# Substitutions at the interface between an antibody Fv and a BolA family protein

The target was a bacterial transcriptional regulator of the BolA protein family: MAMPAAEIEAMIRAALPDAIVEITDLAGDGDHYSARVVSQAFAGLTRVKQHKLVYDALGGRMGGQLHALQLTTSVPN

The starting Fv had a heavy chain (HC) and a light chain (LC), each numbered sequentially: VH: EVQLVQSGAEVKKPGSSVKVSCKASGGTSRSIISSWVRQAPGQGLEWMGGINLDSGTTNYAQKFQGRVTITADESTSTAYMELSSLRSEDTAVYYCARWTINDDFVIQVSWGQGTLVTVSS VL: NFMLTQPHSVSESPGKTVTISCTRSSGNIVRNEVYWYQQRPGSAPTTVIYRNDKRPSGVPDRFSGSIDSSSNSASLTISGLKTEDEADYYCQSTDDSVNVKVFGGGTKLTVL

Every structure described here, and every gain, loss or neutral effect, was computed rather than measured.

## CDR-L1 and the heavy-chain loops

The first design carried LC E33K in CDR-L1 and ranked about the same as the start, which remained the running best. Neither Fv could be placed reliably on the target, so the charge reversal could not be interpreted through contacts.

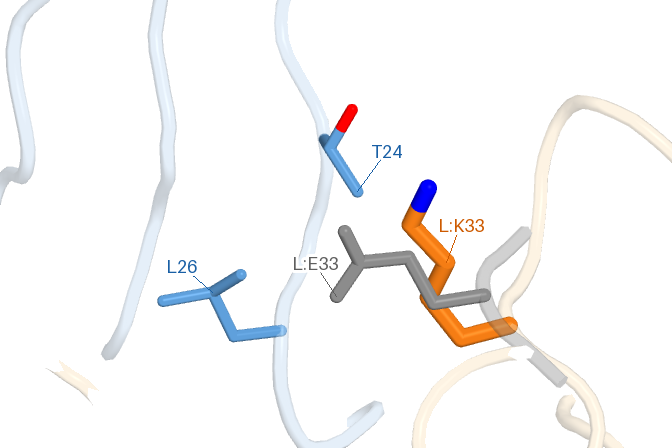
LC E33K is shown with target T24 and L26, with the old side chain in gray, the new one in orange and target residues in blue. Each close-up shows one of several predicted models, with close polar atoms joined by dashes; the text counts only contacts that most of the models share.

Pairing HC R30S in CDR-H1 with HC F105V in CDR-H3 gave a design that ranked worse. It gave up a positive charge and an aromatic ring, but with the binding geometry still uncertain, neither loss could be singled out.

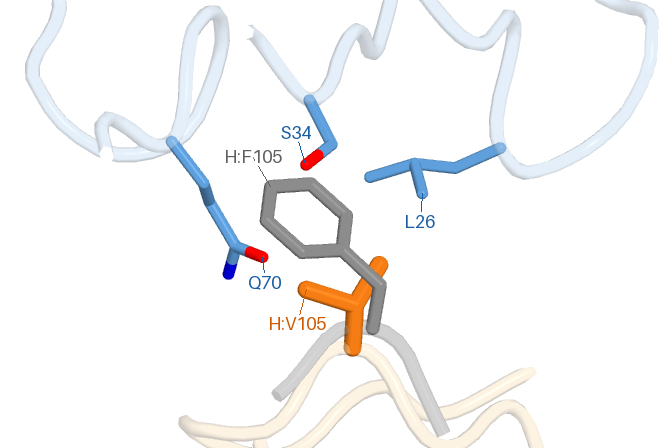
HC F105V is shown with target L26, S34 and Q70, with the old binder laid onto the new pose.

HC D104L left predicted affinity essentially unchanged and was not retained. Exchanging an acid for a hydrophobic side chain in CDR-H3 did not settle how the Fv sat on the target.

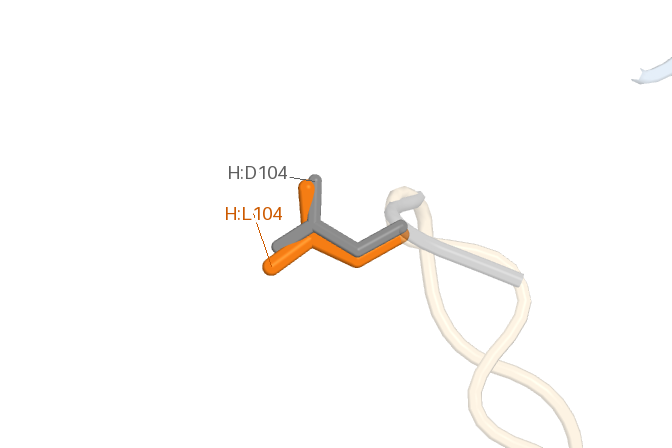
HC D104L is shown with no target residue close enough to be drawn.

HC I33N with HC F105H came out behind in the prediction. Both substitutions made hydrophobic loop positions more polar, although there were no dependable contacts to confirm this as the cause.

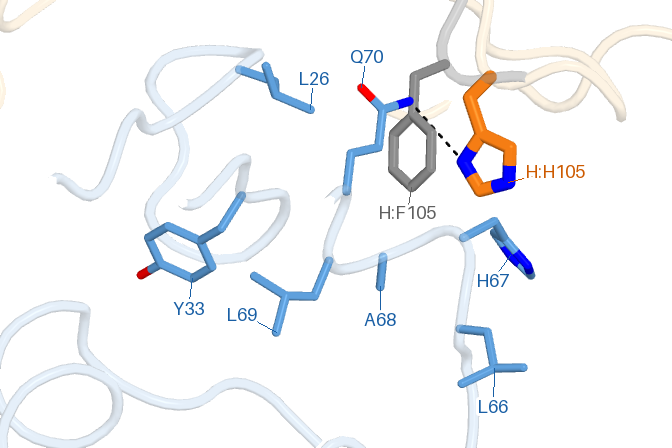
HC F105H is shown with target L26, Y33 and the stretch from L66 to Q70.

Predicted affinity fell when HC I32Q was combined with HC D54L. CDR-H1 gained a polar amide and CDR-H2 lost an acid, but the orientation of the Fv remained too doubtful to explain the decline.

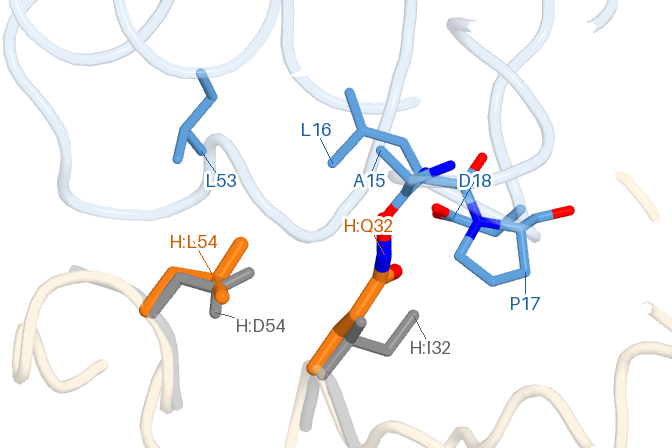
HC I32Q and HC D54L are shown with target A15 to D18 and L53, with the old binder laid onto the new pose.

The CDR-H3 pair HC I101Q and HC F105I ranked worse than the start, again without a trustworthy model of the complex. Every design so far that replaced HC F105 had lost ground. This suggested a preference for phenylalanine, though each carried a second substitution.

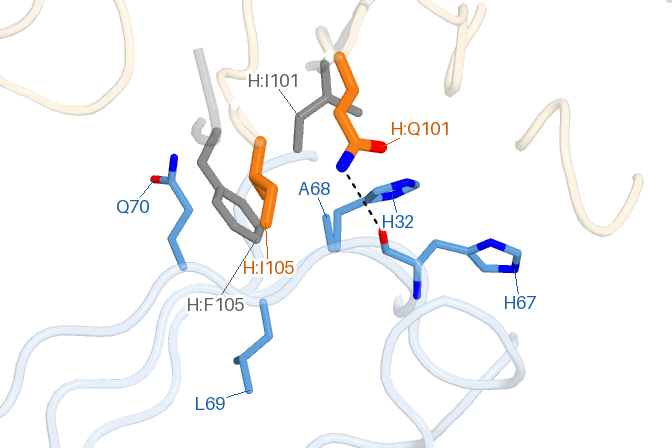
HC F105I and HC I101Q are shown with target H32 and H67 to Q70, with the old binder laid onto the new pose.

## CDR-H2 and its surroundings

HC I33L together with HC N52I was predicted to destabilize the complex. The first substitution altered only side-chain branching, while the second put a hydrocarbon in place of an amide in CDR-H2. No reliable contacts accounted for the result, and the start remained the running best.

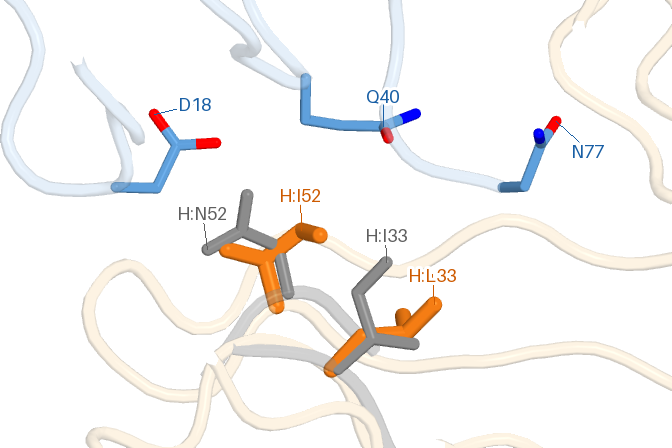
HC N52I and HC I33L are shown with target D18, Q40 and N77, with the old binder laid onto the new pose.

With HC N52K, predicted affinity rose, and this design became the running best. The Fv now had a well-defined position, in which the lysine formed a hydrogen bond to the backbone of target D29 and a salt bridge with target D31. Both aspartates lie in a target loop running from L26 to D31. A long side chain with a positive tip suits such an acidic loop, and it probably helped to fix the orientation of the Fv.

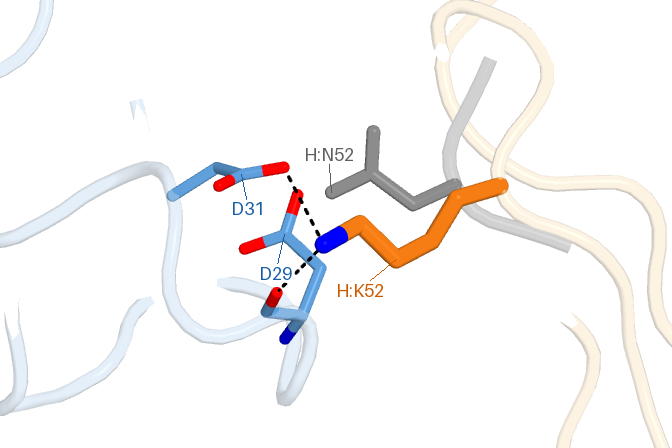
HC N52K is shown with target D29 and D31.

Added to this background, HC D54P ranked level with the running best and was not carried forward. HC D54 had sat close to the like charge of target D31, whereas proline made no persistent target contact. The repulsion may have been weak, or its relief may have been offset by the backbone constraint of proline.

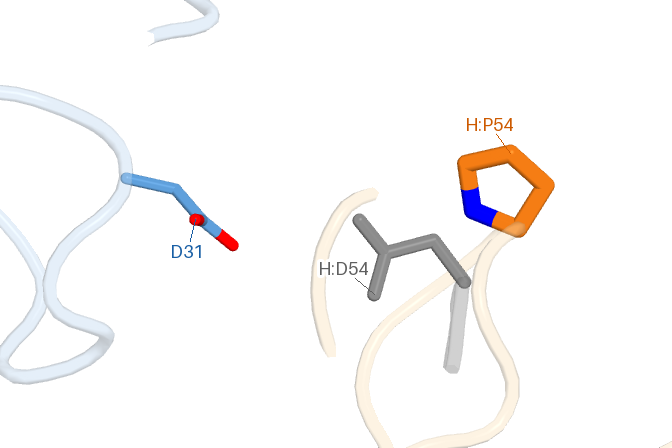
HC D54P is shown with target D31.

## Contacts along target residues D25 to H32

The modelled interface deteriorated with LC R31S and LC Y35I, both in CDR-L1. In the running best, LC R31 shared a main-chain hydrogen bond with target D25, and LC Y35 hydrogen-bonded to the backbone of target L26. Neither replacement kept a stable contact. Isoleucine lacks the reach and hydroxyl of tyrosine, while the loss of a main-chain bond at LC position 31 suggested that the loop had shifted.

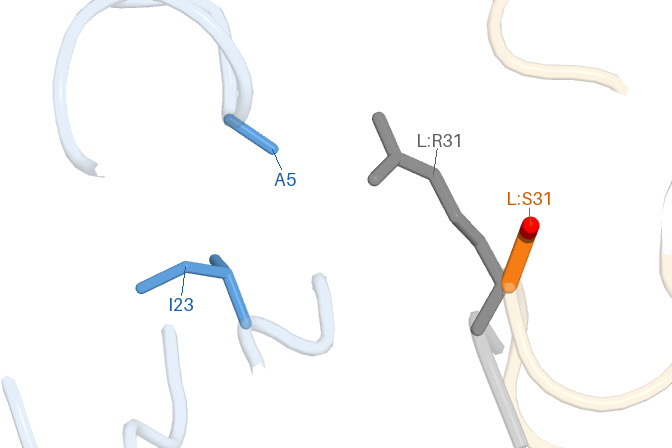
LC R31S is shown with target A5 and I23.

The single substitution HC K52H ranked far worse. Where lysine had engaged target D29 and D31, histidine left the whole Fv without a dependable placement. Being shorter and mostly uncharged at neutral pH, it was probably unable to reproduce the interactions of lysine with the acidic loop.

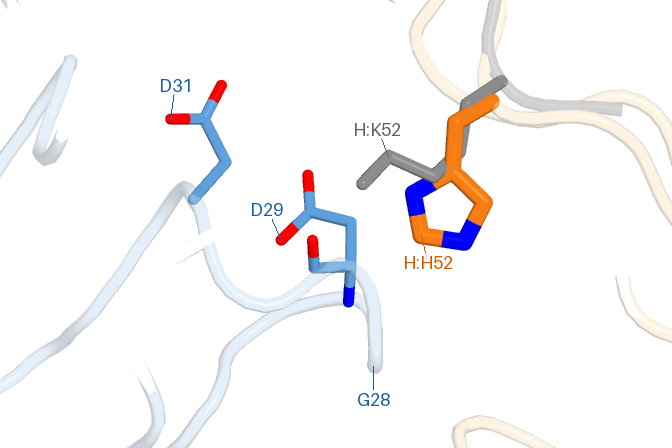
HC K52H is shown with target G28, D29 and D31.

LC R31N with LC Y35P came out behind the running best in the prediction. Asparagine preserved the main-chain bond with target D25, but proline lost the bond to target L26. Packing also disappeared between HC W99 and target A27, LC E33 and target T24, and LC R51 and target L26. A new backbone hydrogen bond from HC D104 to target Q70 did not compensate. Loss of the tyrosine, common to both paired CDR-L1 designs, was the likelier cause, although it was never tested alone.

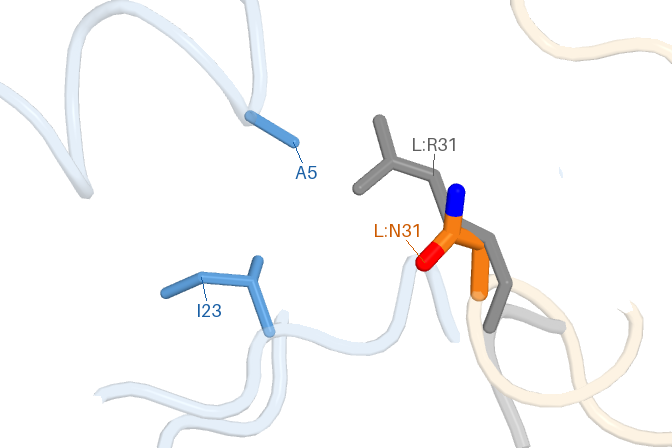
LC R31N is shown with target A5 and I23.

Predicted affinity fell steeply with HC I33T and HC F105Y. HC I33 had rested against target A27 and D29, and HC F105 against target L26 and the stretch from H67 to Q70. After the change, the complex could no longer be modelled with confidence. Each substitution brought a hydroxyl to a packing position, where burial without a hydrogen-bond partner may have been costly.

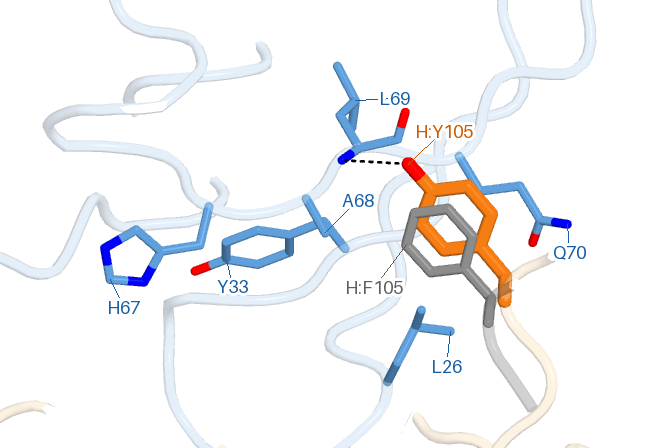
HC F105Y is shown with target L26, Y33 and H67 to Q70.

HC I33K combined with HC I101T was predicted to destabilize the complex greatly. The isoleucines had supplied nonpolar contacts, HC I33 with target A27 and D29 and HC I101 with target H32, and without them the binding geometry became uncertain. An added positive charge near the acidic loop apparently could not make up for the lost packing.

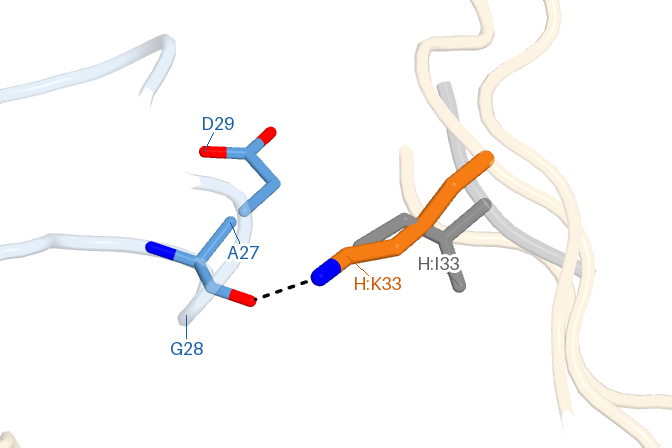
HC I33K is shown with target A27, G28 and D29.

The modelled interface improved with LC R31K and LC D96N, and both joined HC N52K in the running best. Lysine kept the main-chain bond that arginine had made with target D25. In CDR-L3, LC D96 had made no lasting target contact, whereas asparagine hydrogen-bonded to target D25. An amide can donate a hydrogen bond to a carboxylate that another acid would repel. LC D96N was therefore the more plausible source of the gain, though the substitutions were not separated.

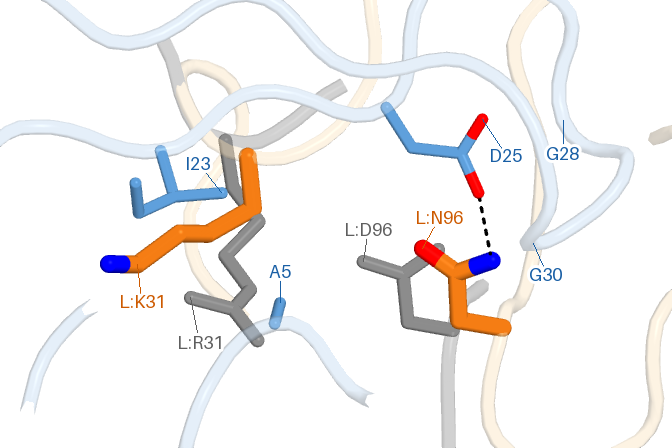
LC R31K and LC D96N are shown with target A5, I23, D25, G28 and G30.

## CDR-H1 and CDR-H2 near target H32

HC I32H came out far behind in the prediction. Isoleucine had lain against target H32, but the new histidine only grazed target D29. Although HC I33 and HC I101 gained contact with target A27, LC K31 and LC E33 lost their main-chain bonds with target D25. The polar ring thus seemed to disturb the seating of the Fv as far away as the light chain.

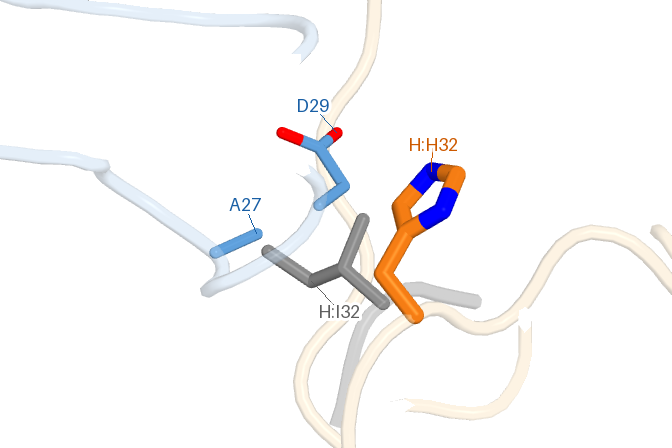
HC I32H is shown with target A27 and D29, with the old binder laid onto the new pose.

The design carrying HC I32L and HC K52L ranked worse. HC L32 maintained the packing against target H32, and HC I33 gained contact with target A27. HC L52 leaned on target D29 but could form neither the hydrogen bond to its backbone nor the salt bridge with target D31. Those losses probably explained the decline, although in this background the Fv kept a defined position without the lysine.

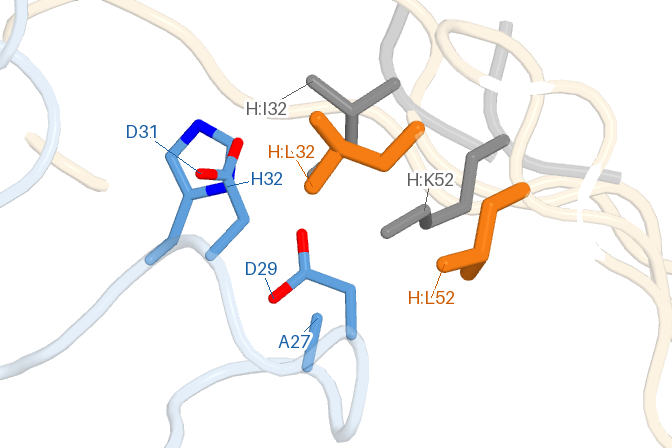
HC I32L and HC K52L are shown with target A27, D29, D31 and H32.

## CDR-L1 and CDR-L3 beside the target strand

With LC E33A and LC K101R, predicted affinity rose sharply, giving a new running best. Alanine retained the main-chain bond with target D25 and the packing against target L26, but gave up the contact of glutamate with target T24. Arginine, like lysine before it, hydrogen-bonded to the backbone of target A27. Elsewhere, HC I33 gained packing with target A27, and LC V30 with target E22.

Removing an acid beside a strand bearing target E22 and D25 may have let CDR-L1 settle more closely, and arginine may have offered better hydrogen-bond geometry. LC E33K had also removed that acid without benefit, but it introduced a long side chain into an Fv that lacked a defined position. Neither substitution could be credited alone, and the modest contact changes did not fully explain so large a gain.

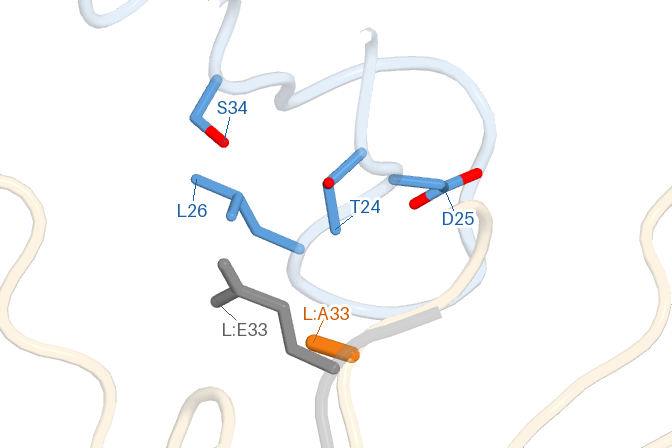
LC E33A is shown with target T24, D25, L26 and S34.

## The interface as a whole

The best design overall carried HC N52K with LC R31K, E33A, D96N and K101R, and it ranked far better than the start.

Its sequence was: VH: EVQLVQSGAEVKKPGSSVKVSCKASGGTSRSIISSWVRQAPGQGLEWMGGIKLDSGTTNYAQKFQGRVTITADESTSTAYMELSSLRSEDTAVYYCARWTINDDFVIQVSWGQGTLVTVSS VL: NFMLTQPHSVSESPGKTVTISCTRSSGNIVKNAVYWYQQRPGSAPTTVIYRNDKRPSGVPDRFSGSIDSSSNSASLTISGLKTEDEADYYCQSTDNSVNVRVFGGGTKLTVL

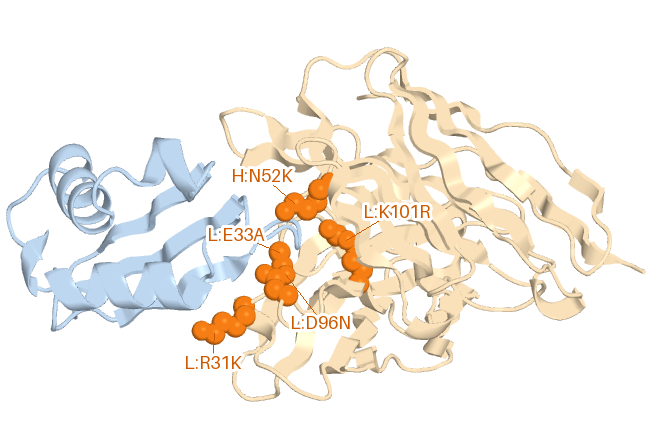
The final complex is shown with the target in pale blue, the binder in pale orange and the side chains that differ from the start as orange spheres.

The predictions favored a binder that complemented the acidic strand and loop from target E22 to D31. The clearest preference was for a long, positive side chain at HC position 52, where lysine reached target D29 and D31. On the light chain, the favored combination had a neutral donor at position 96 facing target D25, a small residue at position 33, and arginine at position 101 bonded to the backbone of target A27. LC positions 30, 31 and 33 held the target strand through their main chains, while LC Y35 bonded to the backbone of target L26.

Around these polar contacts, the models favored nonpolar packing. HC I32 and I101 met target H32, HC I33 and W99 met target A27, and HC F105 covered target L26 and A68 to Q70.

The predictions argued most directly against histidine at HC position 32 or 52. On the weaker evidence of paired substitutions, they also disfavored aliphatic residues at HC position 52, polar residues at HC positions 33 and 101, acids at LC positions 33 and 96, and every tested replacement of HC F105 or LC Y35.